# Antibody variants against a DUF910 family protein

The target is a DUF910 family protein from Bacillota.

Target sequence: MTYFELQQLLKQYHTFIYTGDKCGDLDLIQTEIKELYQLGLIDEKIYRDANITIMQERRIEKLKRTQ

Starting antibody Fv, numbered sequentially along each chain: VH: QVQLVQSGAEVKKPGASVKVSCKASGYTFTDYFIHWVRQAPGQGLEWMGYINSLTGQTSYHQNFKDRVTMTRDTSISTAYMELSRLRSDDTAVYYCARESSEFESDGSLDIWGQGTTVTVSS VL: DIVMSQSPSSLSASVGDRVTITCKSSQSLGGEGTLYYPLAWYQQKPGKSPKLLIYWADSLESGVPDRFSGSGSGTDFTLTISSLQPEDFATYYCQQHYDGRTFGQGTKLEIK

The predicted pose of the binder on its target:
């Protein structure tokens, strides 16, 4: 799952997350994805793929900050 | 302290059913899924399925789907696993385990019950 | 099911030794280009429940000594104990949670 696809998934559930801080956005996205999973609105495979994307994007952002 | 405490050992005959309980304490029961894993004597770990403690939704491994029922009672923070039509090869230790919902360790089984020995005599 | 194959099935080692246990999945545990793999390692002592050691292939669970480390990607994963202690003699299991959940068959680590 790409980050764009993850954003499209959240849009389907009427969730729009954009705060200007990528790490803060990723934290809010993870909270929303966890809630959807716990409510049974997304299945385990979708939840797992979303978490892999979130972890990957967070690592990319962390590497940008280390010089 | 976070823990899962299981019901005591059971001895059953072939064809019977067993129902194992798993009581959670020290955390919000409905925030975490409960998994069931068994281990036959001298063997490895075998995943059986999980229950969503909030919604009651279940997912069962194909090998158990026609004989296992997982339920929960949120008022007493307790999950249950019932296995029917027992066979001698169902003799095992049955564990409940909590699926972590902590951001860093999500999806792993971070807290385990002490295990319940079920013996099916032929 | 994704089959998880551990190697070796058992080994003997001495206190202070460096030990490596491998786990191979029958298919990749993630999409192309991912650096995060939904693979965990568990330690189990006789008569006890399993204990989580490593999550996401290489991340150390809180309270686990730093002599334990995980690595790997794709289908090939490794648990390493850098200097064995007496309390490390146990059976070790890998588990994938990418698609369903499957455990490896276990690796028994015995004192020499």
């Amino acid at each position: 799952m790409t980050y764009f696809e993850l954003q499209q998934l959240l849009k389907q559930y009427h969730t729009f997350i954009y705060t200007g801080d990528k790490c803060g956005d990723l934290d809010l996205i993870q909270t929303e994805i966890k809630e959807l999973y716990q409510l049974g609105l997304i299945d385990e495979k979708i939840y797992r793929d979303a978490n892999i994307t979130i972890m990957q994007e967070r690592r990319i952002e962390k590497l940008k900050r280390t010089q | 302290q976070v823990q899962l405490v299981q019901s005591g050992a059971e001895v059953k005959k072939p064809g019977a059913s067993v129902k194992v309980s798993c009581k959670a304490s020290g955390y919000t029961f409905t925030d975490y899924f409960i998994h069931w894993v068994r281990q036959a004597p001298g063997q490895g770990l075998e995943w059986m399925g999980y229950i969503n403690s909030l919604t009651g939704q279940t997912s069962y491994h194909q090998n158990f789907k026609d004989r296992v029922t997982m339920t929960r009672d949120t008022s007493i923070s307790t999950a249950y696993m019932e296995l029917s039509r027992l066979r001698s090869d169902d003799t095992a230790v049955y564990y409940c385990a909590r699926e972590s919902s902590e951001f860093e360790s999500d999806g792993s089984l971070d807290i385990w019950g002490q295990g319940t020995t079920v013996t099916v005599s032929s | 099911d994704i089959v998880m194959s551990q190697s070796p099935s058992s080994l003997s080692a001495s206190v202070g030794d460096r030990v490596t246990i491998t786990c191979k999945s029958s298919q990749s545990l993630g999409g192309e280009g991912t650096l995060y793999y939904p693979l965990a390692w568990y330690q189990q002592k006789p008569g006890k429940s399993p204990k989580l050691l490593i999550y996401w292939a290489d991340s150390l669970e809180s309270g686990v000594p730093d002599r334990f480390s995980g690595s790997g990607s794709g289908t090939d994963f490794t648990l390493t104990i850098s200097s064995l202690q007496p309390e490390d003699f146990a059976t070790y299991y890998c588990q994938q949670h990418y698609d369903g959940r499957t455990f490896g068959q276990g690796t028994k680590l015995e004192i020499k």

All structures and binding effects are computed rather than measured, and may be mistaken.

## Trial 1

Q: What does heavy-chain E99V do in CDR-H3?

A: Predicted affinity falls sharply, so the starting design remains the parent, the best so far. Glu99 forms a salt bridge with target Arg48, though it also lies near the like-charged target Glu44. Valine cannot make polar side-chain contacts, a possible cause, but the variant's pose is uncertain.

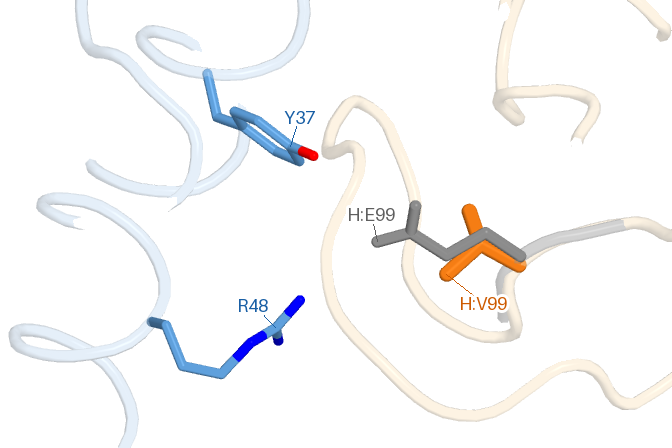
Heavy-chain E99V laid onto the parent's pose (old side chain gray, new orange), with target Tyr37 and Arg48 in blue. Each close-up shows one of several predicted models, with close polar atoms joined by dashes; the text follows the consensus of the predictions, so the two can differ.

## Trial 2

Q: How does heavy-chain D31T + F33D + F103W fare?

A: It is predicted to bind far worse, and cannot be placed reliably. In the parent's CDR-H1, the Asp31 backbone hydrogen-bonds to target Gln38, while Phe33 rests against target Tyr37 and Gln38. Losing that ring may matter, but the substitutions cannot be separated here.

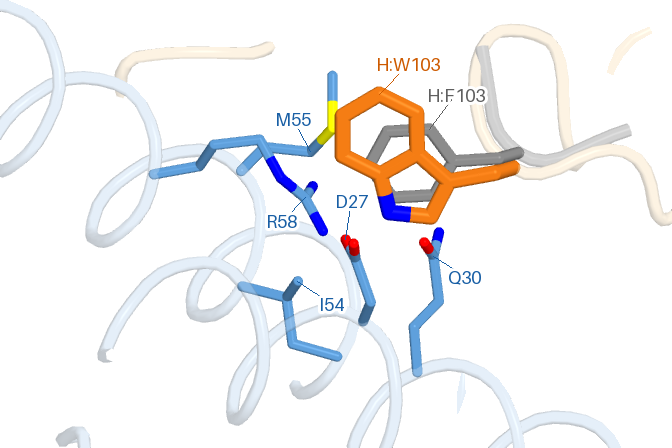
Heavy-chain F103W laid onto the parent's pose, with target Gln30, Ile54, Met55 and Arg58.

## Trial 3

Q: What follows from heavy-chain F103P + D106S in CDR-H3?

A: The prediction is about level, and the parent stays. Phe103 touches target Gln30, Ile54, Met55 and Arg58; proline reaches only Gln30. Ser106 still meets target Tyr47 and Asn51 but lacks aspartate's salt bridge to target Arg48. The lost contacts leave the tie unexplained.

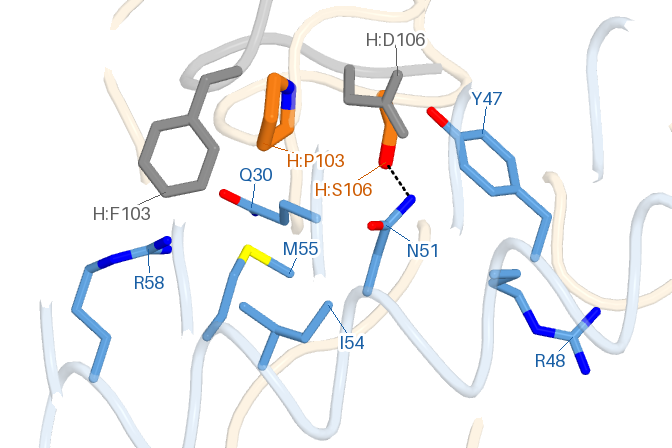
Heavy-chain F103P + D106S with target Gln30, Tyr47, Arg48 and Asn51.

## Trial 4

Q: What does the charge reversal light-chain R101D do in CDR-L3?

A: The variant is expected to be a much weaker binder. Arg101 forms a salt bridge with target Glu44, despite sitting near target Arg48. Aspartate would probably repel Glu44, although no dependable structure confirms this.

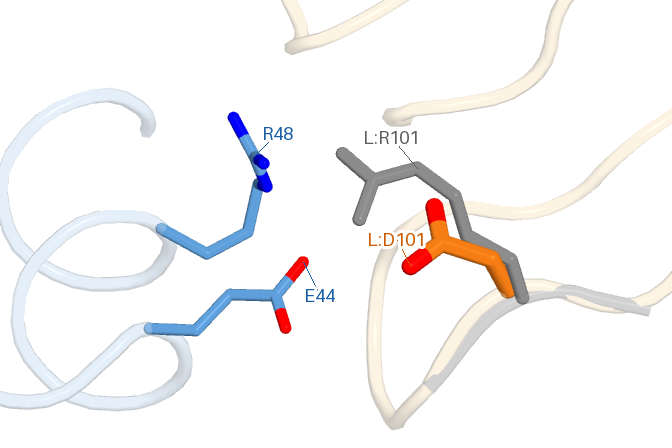
Light-chain R101D laid onto the parent's pose, with target Glu44 and Arg48.

## Trial 5

Q: What about heavy-chain F33S + T55P with light-chain Y98A?

A: It comes out far behind in the prediction, with an uncertain pose. In the parent, heavy-chain Phe33 meets target Tyr37 and Gln38, heavy-chain Thr55 meets target Leu39, and light-chain Tyr98 meets target Lys45 and Ile52. Removing both rings while stiffening CDR-H2 plausibly disrupts this packing.

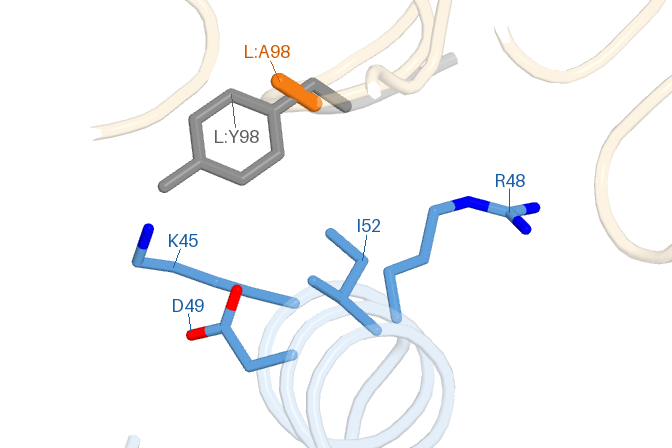
Light-chain Y98A with target Lys45, Arg48 and Ile52.

## Trial 6

Q: How does heavy-chain E99Q + F103E with light-chain Y98F compare?

A: It underperforms greatly in silico. The heavy chain loses the charge paired with target Arg48 and gains one where Phe103 touches nonpolar side chains, while the light chain loses a hydroxyl. Without a trustworthy pose, the cause stays open.

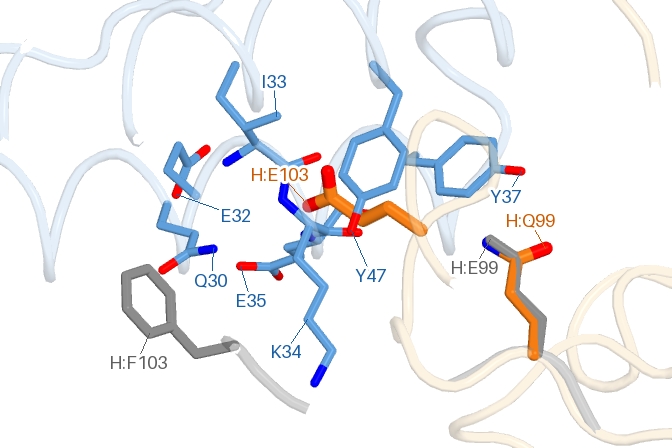
Heavy-chain E99Q + F103E laid onto the parent's pose, with target Gln30, Lys34, Tyr37 and Tyr47.

## Trial 7

Q: What happens with light-chain L35V + Y98K?

A: Predicted affinity falls steeply, and the binding mode is unresolved. Leu35, in CDR-L1, leans on target Arg59 and bonds through its backbone to target Gln56. Valine has less reach, and lysine at light-chain 98 might repel target Lys45.

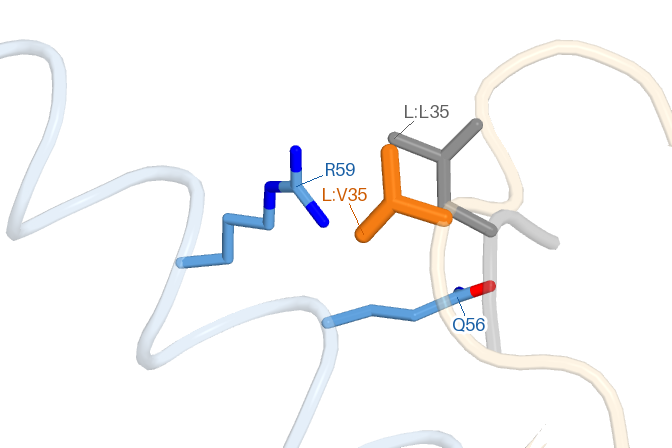
Light-chain L35V with target Gln56 and Arg59.

## Trial 8

Q: How do the larger side chains of heavy-chain S101Q + F103W fare?

A: Predicted binding is essentially unchanged, so neither is kept. Gln101 retains the backbone hydrogen bond to target Lys34 but loses serine's side-chain bond. Trp103 covers target Gln30, Met55 and Arg58 while missing Ile54, so the added bulk seems to buy nothing.

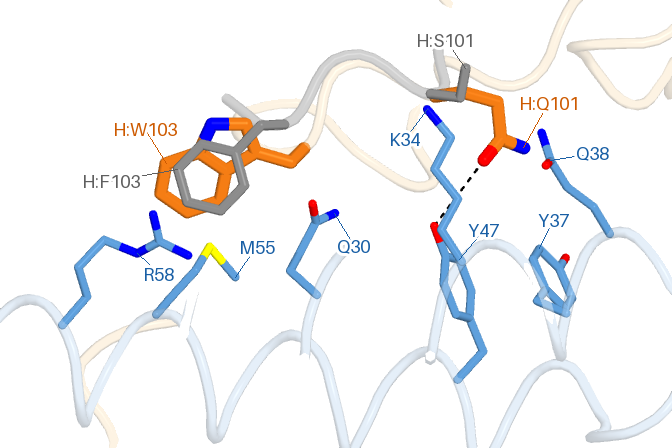
Heavy-chain S101Q + F103W with target Gln30, Lys34, Met55 and Arg58.

## Trial 9

Q: What does heavy-chain F103E do alone?

A: It is predicted to bind worse. Since the proline and tryptophan variants hold level, a charge beside target Ile54 and Met55 is a likelier cause than losing phenylalanine itself. The pose is too uncertain to check this.

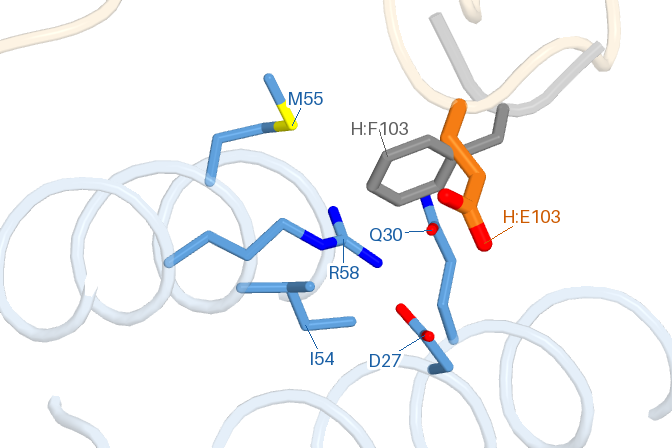
Heavy-chain F103E with target Asp27, Gln30, Ile54, Met55 and Arg58.

## Trial 10

Q: What comes of heavy-chain S101R + F103K with light-chain Y36H?

A: A much weaker binder is expected, with no settled placement. The new positive charges could repel target Lys34 and Arg58. Histidine also offers less surface than light-chain Tyr36, which lies against target Met55 and Gln56.

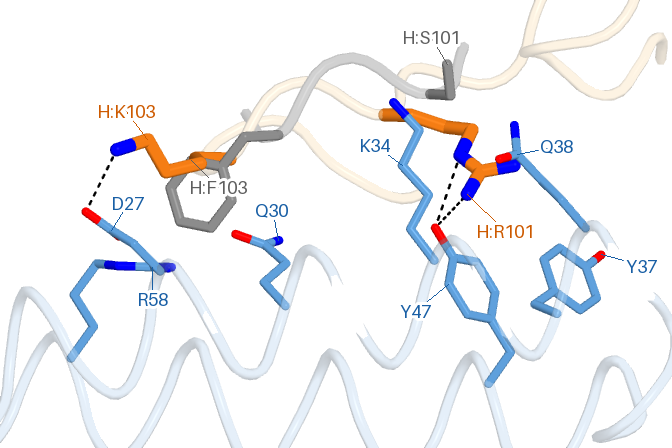
Heavy-chain S101R + F103K with target Asp27, Gln30, Lys34 and Arg58.

## Trial 11

Q: How does heavy-chain F103T with light-chain Y98G perform?

A: It comes out far behind in the prediction. The rings that meet target Ile54 and Met55 on one side and Ile52 on the other both disappear. Lost hydrophobic contact is a reasonable guess, though the modelled complex is unreliable.

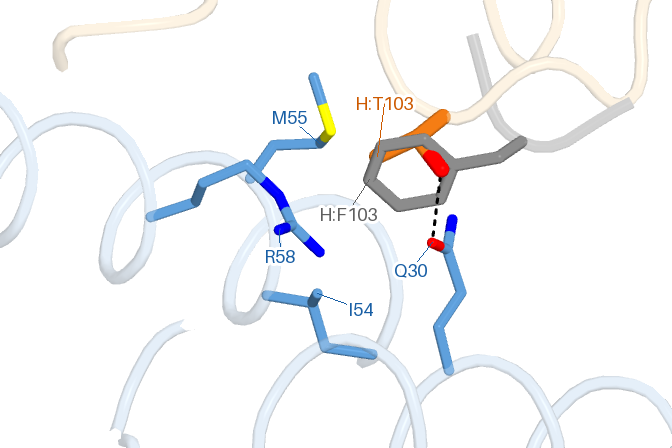
Heavy-chain F103T with target Gln30, Ile54, Met55 and Arg58.

## Trial 12

Q: What about heavy-chain F103S with light-chain Y36D + R101Y?

A: It underperforms in silico, leaving the starting design as parent. The substitutions remove the rings flanking target Met55 and the charge paired with target Glu44. Any could contribute, and no clear pose distinguishes them.

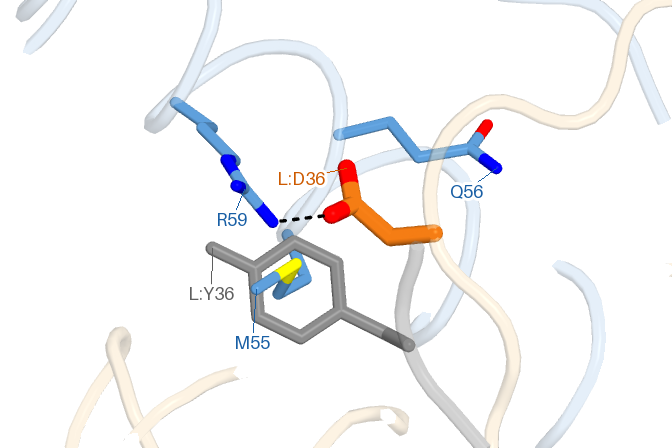
Light-chain Y36D with target Met55, Gln56 and Arg59.

## Trial 13

Q: What does heavy-chain G107L do in CDR-H3?

A: Predicted affinity rises sharply, and this becomes the parent. Glycine only grazes target Arg48, whereas leucine nestles among target Tyr37, Glu44, Tyr47 and Arg48. Heavy-chain Glu99 gains a hydrogen bond to target Tyr37, while it and heavy-chain Asp106 lose their salt bridges to Arg48. Filling the space apparently outweighs those losses.

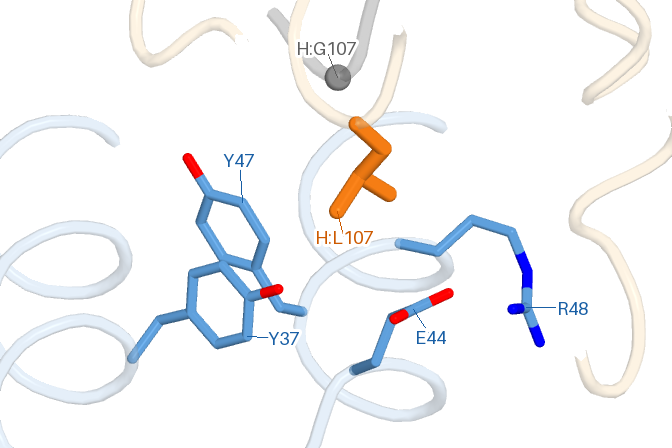
Heavy-chain G107L with target Tyr37, Glu44, Tyr47 and Arg48.

## Trial 14

Q: How does heavy-chain T55V + F103V + D106A compare?

A: It is predicted to bind better and becomes the parent. Val55 keeps threonine's contact with target Leu39, and nearby heavy-chain Gln57 gains a hydrogen bond to the target Gly40 backbone. Yet Val103 gives up target Ile54 and Met55, and Ala106 loses hydrogen bonds to target Tyr47 and Asn51. Shedding an aspartate that no longer has a salt bridge may help, but no substitution is isolated.

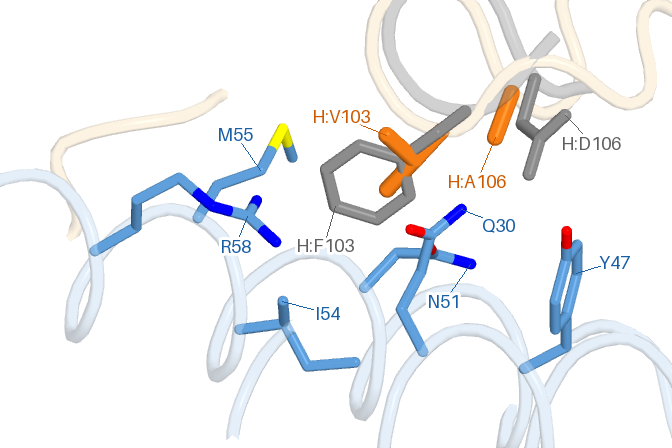
Heavy-chain F103V + D106A with target Gln30, Tyr47, Asn51 and Met55.

## Trial 15

Q: What follows from heavy-chain S101T with light-chain Y36I?

A: It is expected to be a weaker binder and is set aside. Heavy-chain Thr101 touches target Lys34 without the former backbone hydrogen bond. Light-chain Ile36 keeps target Met55 and Gln56 but loses Ile52. New contacts, including a salt bridge from light-chain Asp58 to target Arg59, apparently do not compensate.

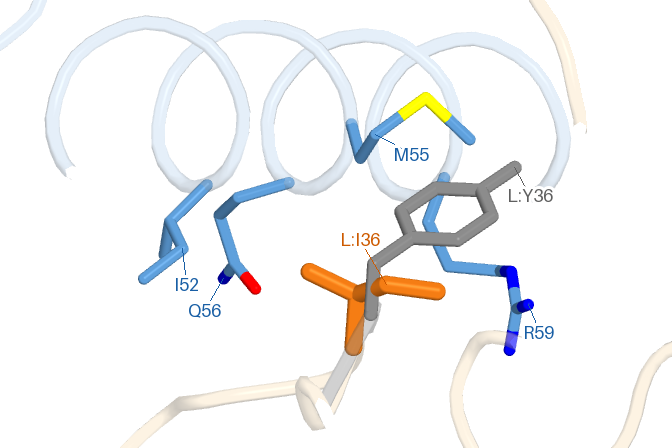
Light-chain Y36I, the parent laid onto the new pose, with target Ile52, Met55, Gln56 and Arg59.

## Trial 16

Q: What does heavy-chain F33D do alone?

A: Predicted affinity falls a long way, and the parent stays. Aspartate touches and hydrogen-bonds to target Tyr37 but loses the ring's contact with target Gln38. The bonds from heavy-chain Glu99 to Tyr37 and heavy-chain Gln57 to target Gly40 also vanish. Despite new bonds nearby, this patch seems to prefer an aromatic face, consistent with trials 2 and 5.

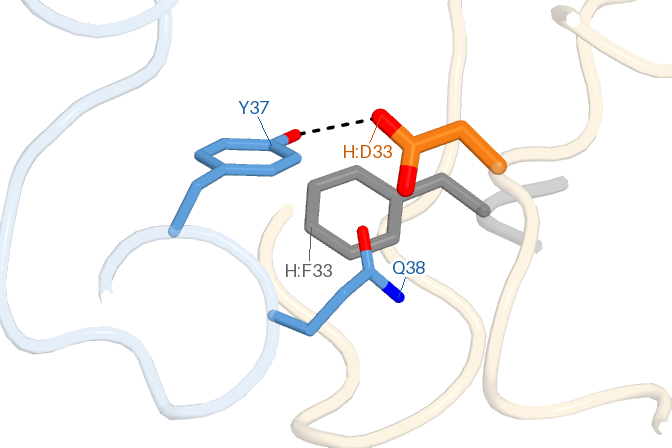
Heavy-chain F33D with target Tyr37 and Gln38.

## Trial 17

Q: How does heavy-chain V103F + L107H fare?

A: It outperforms the parent in silico and is kept. The restored Phe103 reaches beyond target Gln30 to Asn51, Ile54 and Met55. His107 gives up target Tyr37 and Glu44, stays against Tyr47 and Arg48, and hydrogen-bonds to Asn51. The wider packing, the polar ring or both may account for the gain.

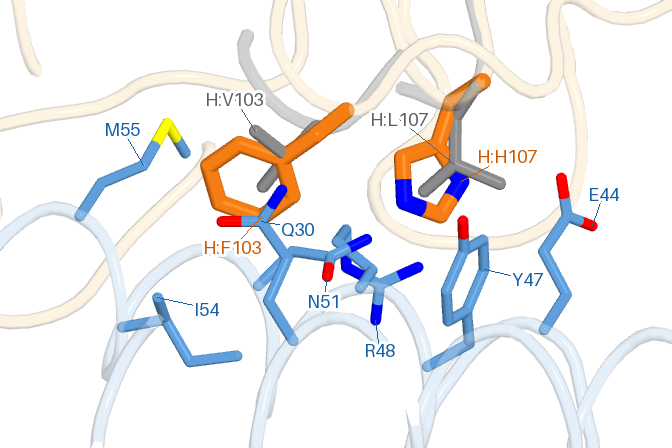
Heavy-chain V103F + L107H with target Tyr47, Arg48, Asn51, Ile54 and Met55.

## What this target wants

The best design is that of trial 17, heavy-chain T55V + D106A + G107H relative to the start. It is predicted to bind far better than the start, with a confidently modelled interface.

Final sequence: VH: QVQLVQSGAEVKKPGASVKVSCKASGYTFTDYFIHWVRQAPGQGLEWMGYINSLVGQTSYHQNFKDRVTMTRDTSISTAYMELSRLRSDDTAVYYCARESSEFESAHSLDIWGQGTTVTVSS VL: DIVMSQSPSSLSASVGDRVTITCKSSQSLGGEGTLYYPLAWYQQKPGKSPKLLIYWADSLESGVPDRFSGSGSGTDFTLTISSLQPEDFATYYCQQHYDGRTFGQGTKLEIK

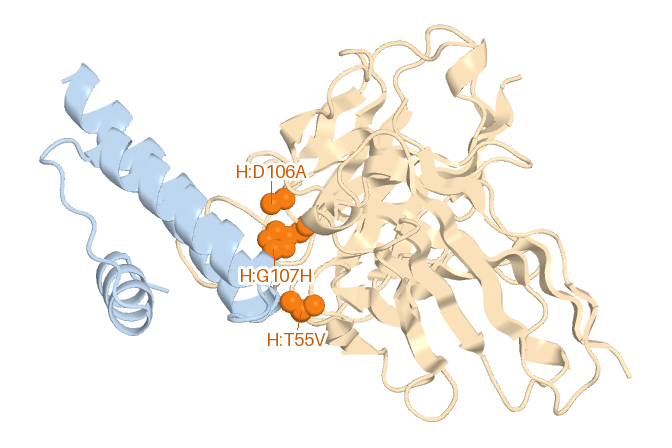
The final complex, target pale blue and binder pale orange, with side chains that differ from the start as orange spheres.

The predictions most clearly favor a substantial side chain at heavy-chain 107, leucine or histidine, against target Tyr47 and Arg48. They also favor heavy-chain Phe33 on target Tyr37 and Gln38, and a nonpolar residue at heavy-chain 103, where phenylalanine reaches target Ile54 and Met55. Heavy-chain 55 accepts valine, and 106 can be small and neutral.

Among polar contacts, they favor keeping heavy-chain Glu99 beside target Tyr37 and light-chain Arg101 paired with target Glu44. Light-chain Tyr36 and Tyr98 also look worth keeping for their packing, though neither is changed alone.

The substitutions to avoid, by these predictions, are acids at heavy-chain 33 or 103 or at light-chain 101, and valine at heavy-chain 99.